Nanobody substitutions at the interface with endonuclease YncB

The target is endonuclease YncB, a thermonuclease-family protein from Weeksellaceae.

Target sequence: MIKFYSLLLILLSSFCFSQYKVTRVIDGDTIEVLNNKKEKIRIRLAEIDCPEKGQNFSAKATKFTNDAVWNKTVEIEITSVDRYGRSIGKVYYNNKYLSAELVKKGLAIVYRKYSKDMKLIDLENKAKLKKIGIWSDPNFVIPEQFRKLKKKN

Starting nanobody, numbered sequentially along the chain: EVQLVESGGGLVQAGGSLRLSCAASGRTISTYEMGWFRQAPGKERTFVARILPSGSDIYYADSVKGRFTISRDNAKNTVYLQMNSLKPEDTAIYYCAANNLSSSPIDYDYWGQGTQVTVSS

All structures and outcomes are computed rather than measured, with the effect of each substitution inferred from a prediction of the interface.

1. Y108D, in CDR3 of the nanobody, weakens predicted binding. The original tyrosine only grazes target Y84 and G85, and with aspartate the nanobody cannot be placed reliably. A short, charged side chain may be a poor neighbour for the target's aromatic ring. The starting design remains the current lead.

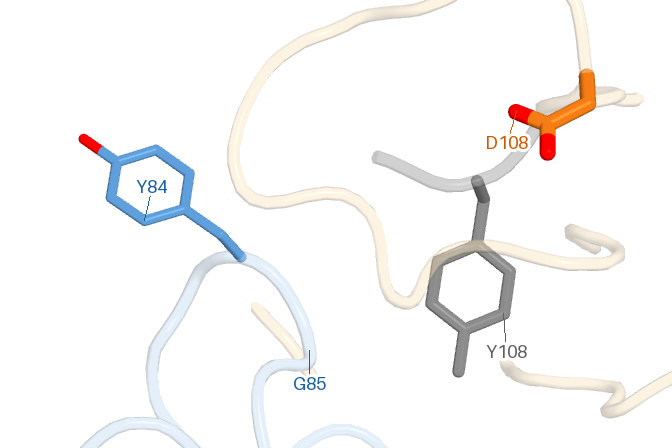
Y108D overlaid on the earlier pose near target Y84 and G85, with the old side chain gray, the new one orange and target residues blue. These views use one predicted model apiece and draw its polar contacts as dashes; a bond that most other predictions lack is treated as absent in the text.

2. With R50V+S54D, both in CDR2, the modelled interface deteriorates. In the current lead, R50 hydrogen-bonds to target S87, while S54 bonds to target E39 through both backbone and side chain. The variant has no dependable pose. Valine cannot replace arginine's hydrogen bond, and aspartate could repel E39, but the two effects cannot be separated.

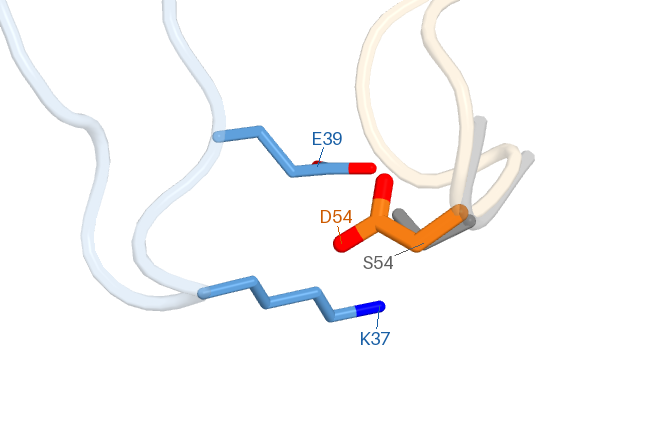
S54D superimposed on the earlier pose, beside target K37 and E39.

3. Predicted affinity decreases with R50P+S103T. These substitutions alter the CDR2 residue that bonds to target S87 and a CDR3 residue whose backbone bonds to target R42. No convincing arrangement of the complex emerges. Threonine could in principle retain a backbone bond, making proline the likelier cause, although this pair alone cannot show that.

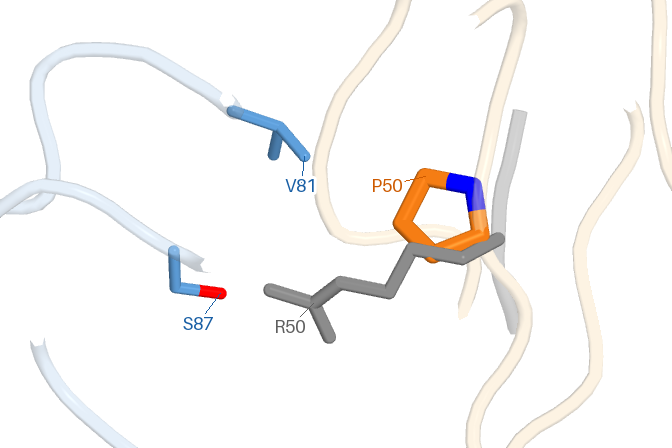
R50P with target V81 and S87.

4. S54F makes predicted binding weaker. Phenylalanine removes the hydroxyl that bonds to target E39 and brings a bulky, nonpolar ring to a charged patch. Its contacts are uncertain, but the results for both aspartate and phenylalanine are consistent with a preference for a small, neutral hydrogen-bond donor.

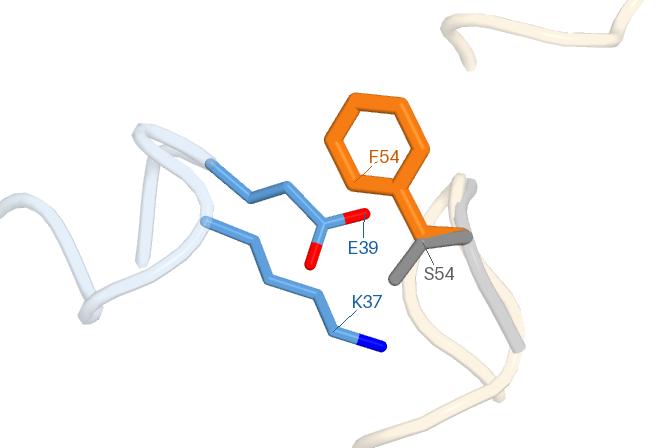
S54F laid over the earlier pose, near target K37 and E39.

5. The modelled interface deteriorates with Y108L. Tyrosine's light contact with target Y84 and G85 gives way to an unsettled pose. Since leucine is nonpolar and also fares poorly, aspartate's charge cannot be the whole explanation at this position; reach, ring shape or the ability to donate a hydrogen bond may matter.

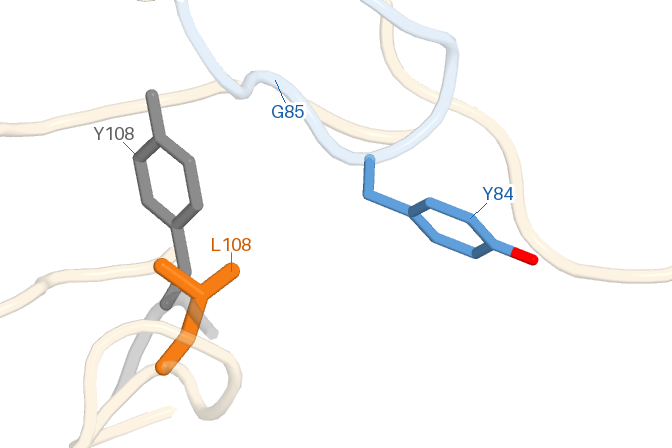
Y108L beside target Y84 and G85.

6. R50P alone decreases predicted affinity, so the starting design is still the current lead. Proline cannot donate a hydrogen bond to target S87 and may distort the nanobody's backbone, and the complex again lacks a reliable pose. This substitution is therefore harmful without S103T, whose own effect remains unknown.

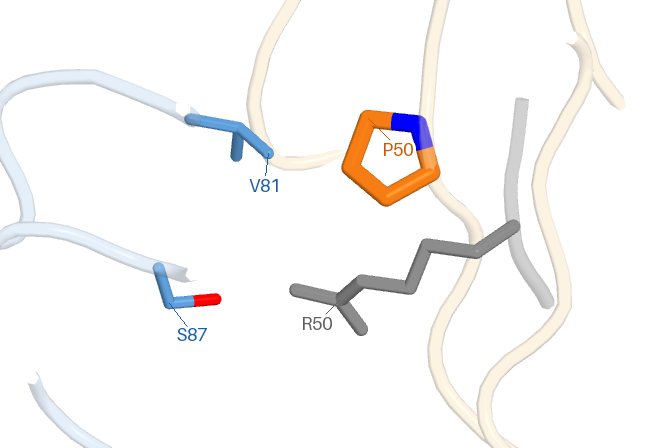
The single substitution R50P, near target V81 and S87.

7. Y108W makes predicted binding much stronger, and this variant becomes the current lead. Where tyrosine merely brushed the surface, tryptophan hydrogen-bonds to the backbone of Y84 in a target loop. New packing also appears elsewhere: nanobody P53 against target E39, L101 against target I41, and I106 against target Y84. The larger ring probably positions its NH where it can reach the backbone carbonyl, helping both CDR2 and CDR3 to settle. Neither aspartate nor leucine offers such a donor.

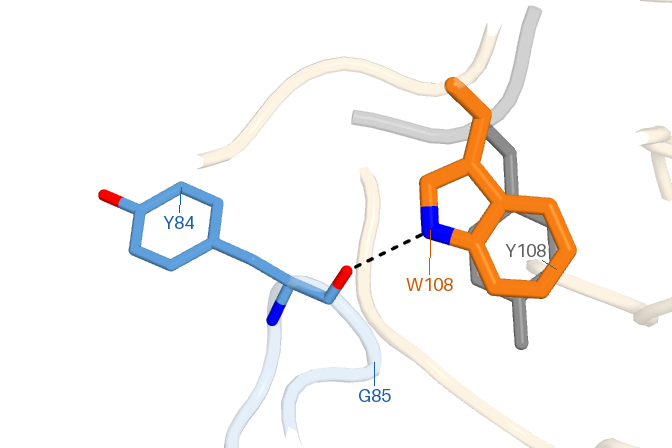
Y108W next to target Y84 and G85.

8. The CDR3 pair L101V+P105S lowers predicted affinity and is not retained. L101 lies along K40, I41 and R42 of a target strand, whereas the shorter valine reaches only K40. S105 keeps proline's backbone bond to target R42 but loses its packing against target I26 and T30. Elsewhere, nanobody S56 gains contact with target K37, P53 leaves target E39, and a backbone bond to target R42 passes from S104 to S103. Reduced nonpolar contact is a plausible cause, at either substituted position or both.

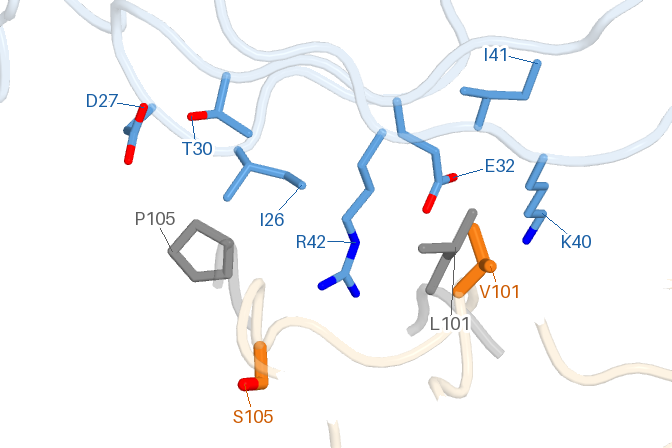
L101V+P105S among target residues including I26, T30, K40, I41 and R42.

9. With L101Y+S102R the modelled interface improves, and both substitutions enter the current lead. Y101 preserves leucine's packing along target K40, I41 and R42 and makes two hydrogen bonds, one from its own backbone to R42 and one to that residue's backbone. S102 had a backbone bond to target R24, whereas R102 has no persistent partner; nanobody S104 also loses its backbone bond to target R42. The contacts draw attention to tyrosine, but this variant cannot assign the gain to either substitution.

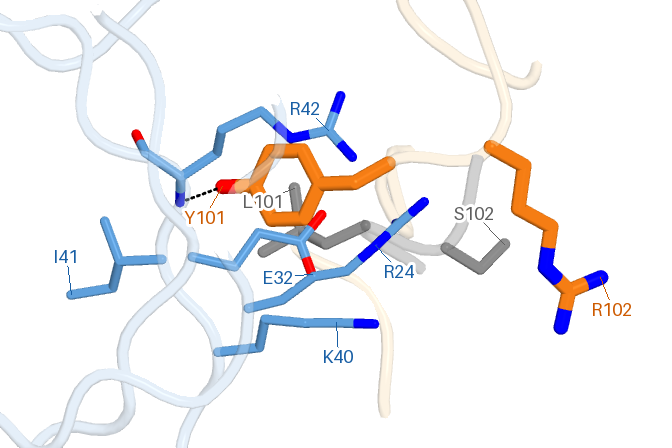
L101Y+S102R with target R24, E32, K40, I41 and R42.

10. Predicted affinity decreases sharply with L52D. This CDR2 leucine rests against target E39 and I41, and its replacement leaves no trustworthy pose. Aspartate probably sacrifices hydrophobic contact with I41 while putting a negative charge next to E39.

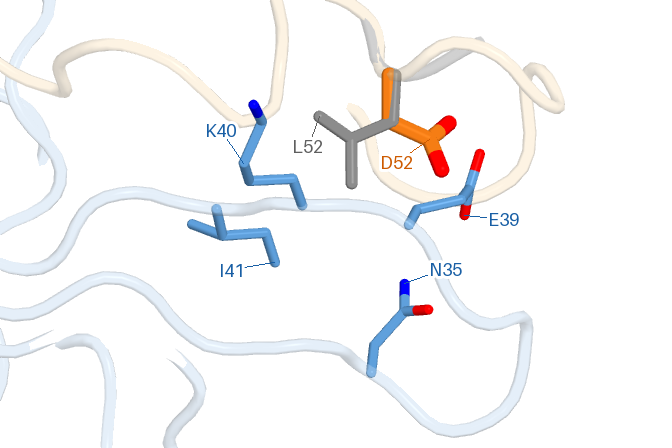
L52D overlaid on the earlier pose, with target N35, E39, K40 and I41.

11. L52Y+W108L gives far weaker predicted binding. It replaces both the leucine lying against target E39 and I41 and the tryptophan bonded to target Y84, and the new contacts cannot be established. Losing tryptophan is a likely contributor, given variants 5 and 7. Tyrosine may also be too bulky at position 52, but its effect is not isolated.

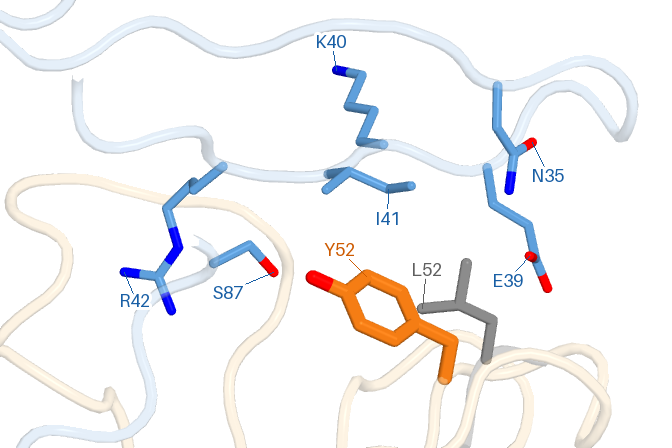
L52Y amid target N35, E39, K40, I41, R42 and S87.

12. R50K increases predicted affinity and is carried into the current lead. Lysine keeps arginine's hydrogen bond to target S87, adds one to the backbone of target G85, and packs against target V81. Its compact ammonium group may fit among these acceptors more readily than the broad guanidinium, leaving its carbon chain against the valine.

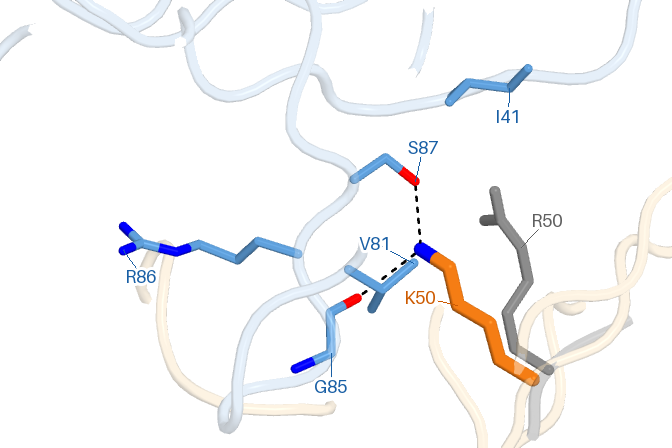
R50K with target I41, V81, G85, R86 and S87.

13. The modelled interface deteriorates severely with K50S, which leaves the nanobody without a well-defined placement. Serine can form hydrogen bonds but is probably too short to span target V81, G85 and S87 as lysine does. Together with the valine and proline variants, this suggests that position 50 needs length, positive charge or both.

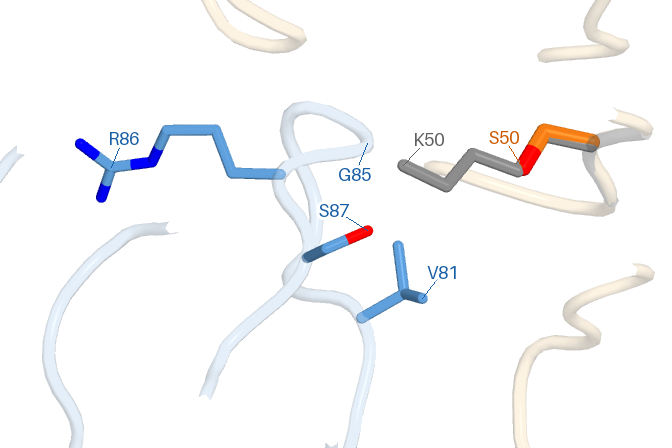
K50S superimposed on the earlier pose, beside target V81, G85, R86 and S87.

14. The reversion Y101L leaves predicted binding essentially unchanged, and the current lead keeps tyrosine. Leucine covers target K40, I41 and R42 and retains the bond from its own backbone to R42. Tyrosine's additional hydrogen bond disappears, but leucine also touches target E32, and nanobody S103 gains a backbone bond to target R42. Tyrosine is thus dispensable here, which suggests that S102R contributed to the gain in variant 9. The contacts do not explain such a contribution, and position 50 has since changed.

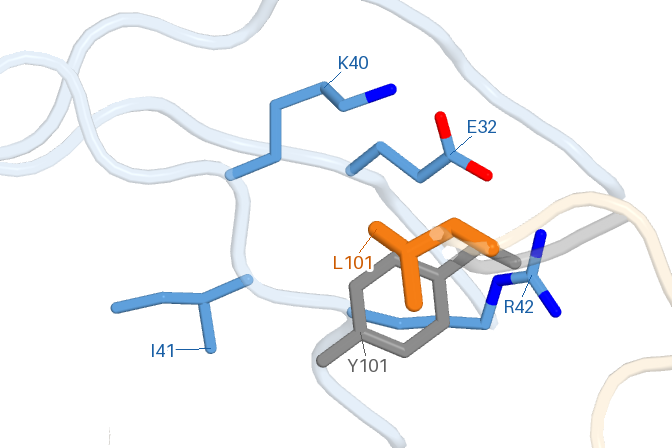
Y101L alongside target E32, K40, I41 and R42.

15. Predicted binding is weaker with Y101R, and the current lead stands. Tyrosine's packing and hydrogen bonds along target K40 to R42 are lost, and arginine finds no lasting contact. Repulsion from those two basic residues is a reasonable explanation, since uncharged leucine and tyrosine both lie against them.

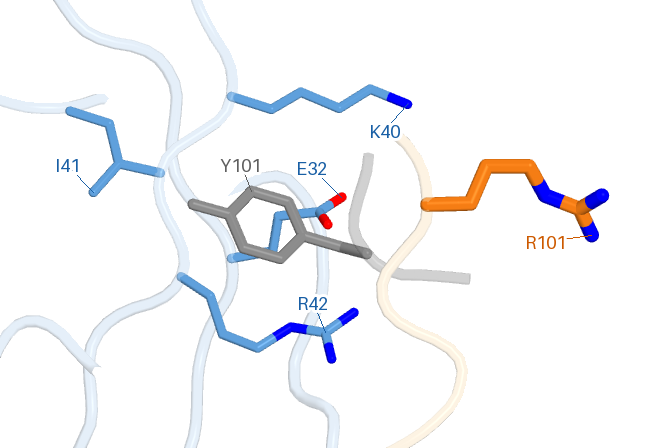
Y101R near target E32, K40, I41 and R42.

The best design overall is variant 12, which carries R50K+L101Y+S102R+Y108W. Its interface is modelled with confidence, and its predicted binding is much stronger than that of the starting nanobody.

Final sequence: EVQLVESGGGLVQAGGSLRLSCAASGRTISTYEMGWFRQAPGKERTFVAKILPSGSDIYYADSVKGRFTISRDNAKNTVYLQMNSLKPEDTAIYYCAANNYRSSPIDWDYWGQGTQVTVSS

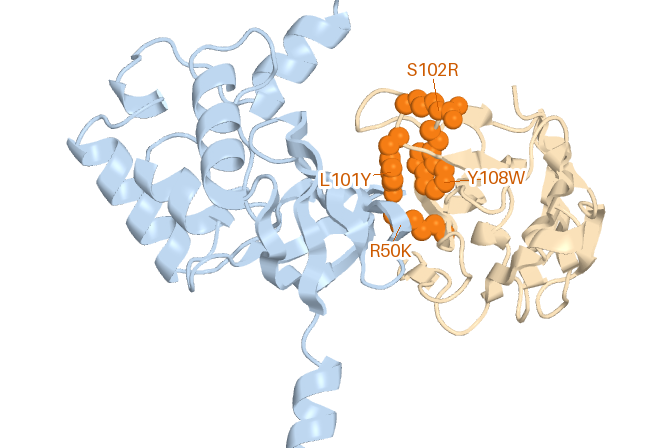
The whole final complex, with the target pale blue, the nanobody pale orange and the side chains that differ from the start as orange spheres.

The predictions favor a binder that engages two stretches of this target. Along target V81 to S87, they favor side chains that donate hydrogen bonds to the backbone: tryptophan at nanobody position 108 for Y84, the largest single gain, and lysine at position 50 for G85, with further contacts to V81 and S87. Around these, nanobody F37, F47, Y59 and I106 supply packing, and framework E44 forms a salt bridge with target R83, although none of these residues is varied.

Along target E39 to R42, the predictions favor uncharged partners: leucine at nanobody position 52, a small hydrogen-bond donor such as serine at 54, and leucine or tyrosine at 101. Arginine at 102 may help despite lacking a stable contact. The choices to avoid are short side chains or proline at 50, aspartate at 52, phenylalanine at 54, arginine at 101, and aspartate or leucine at 108. Tyrosine at 52, aspartate at 54, valine at 101 and serine at 105 are also suspect, though only on the evidence of paired substitutions.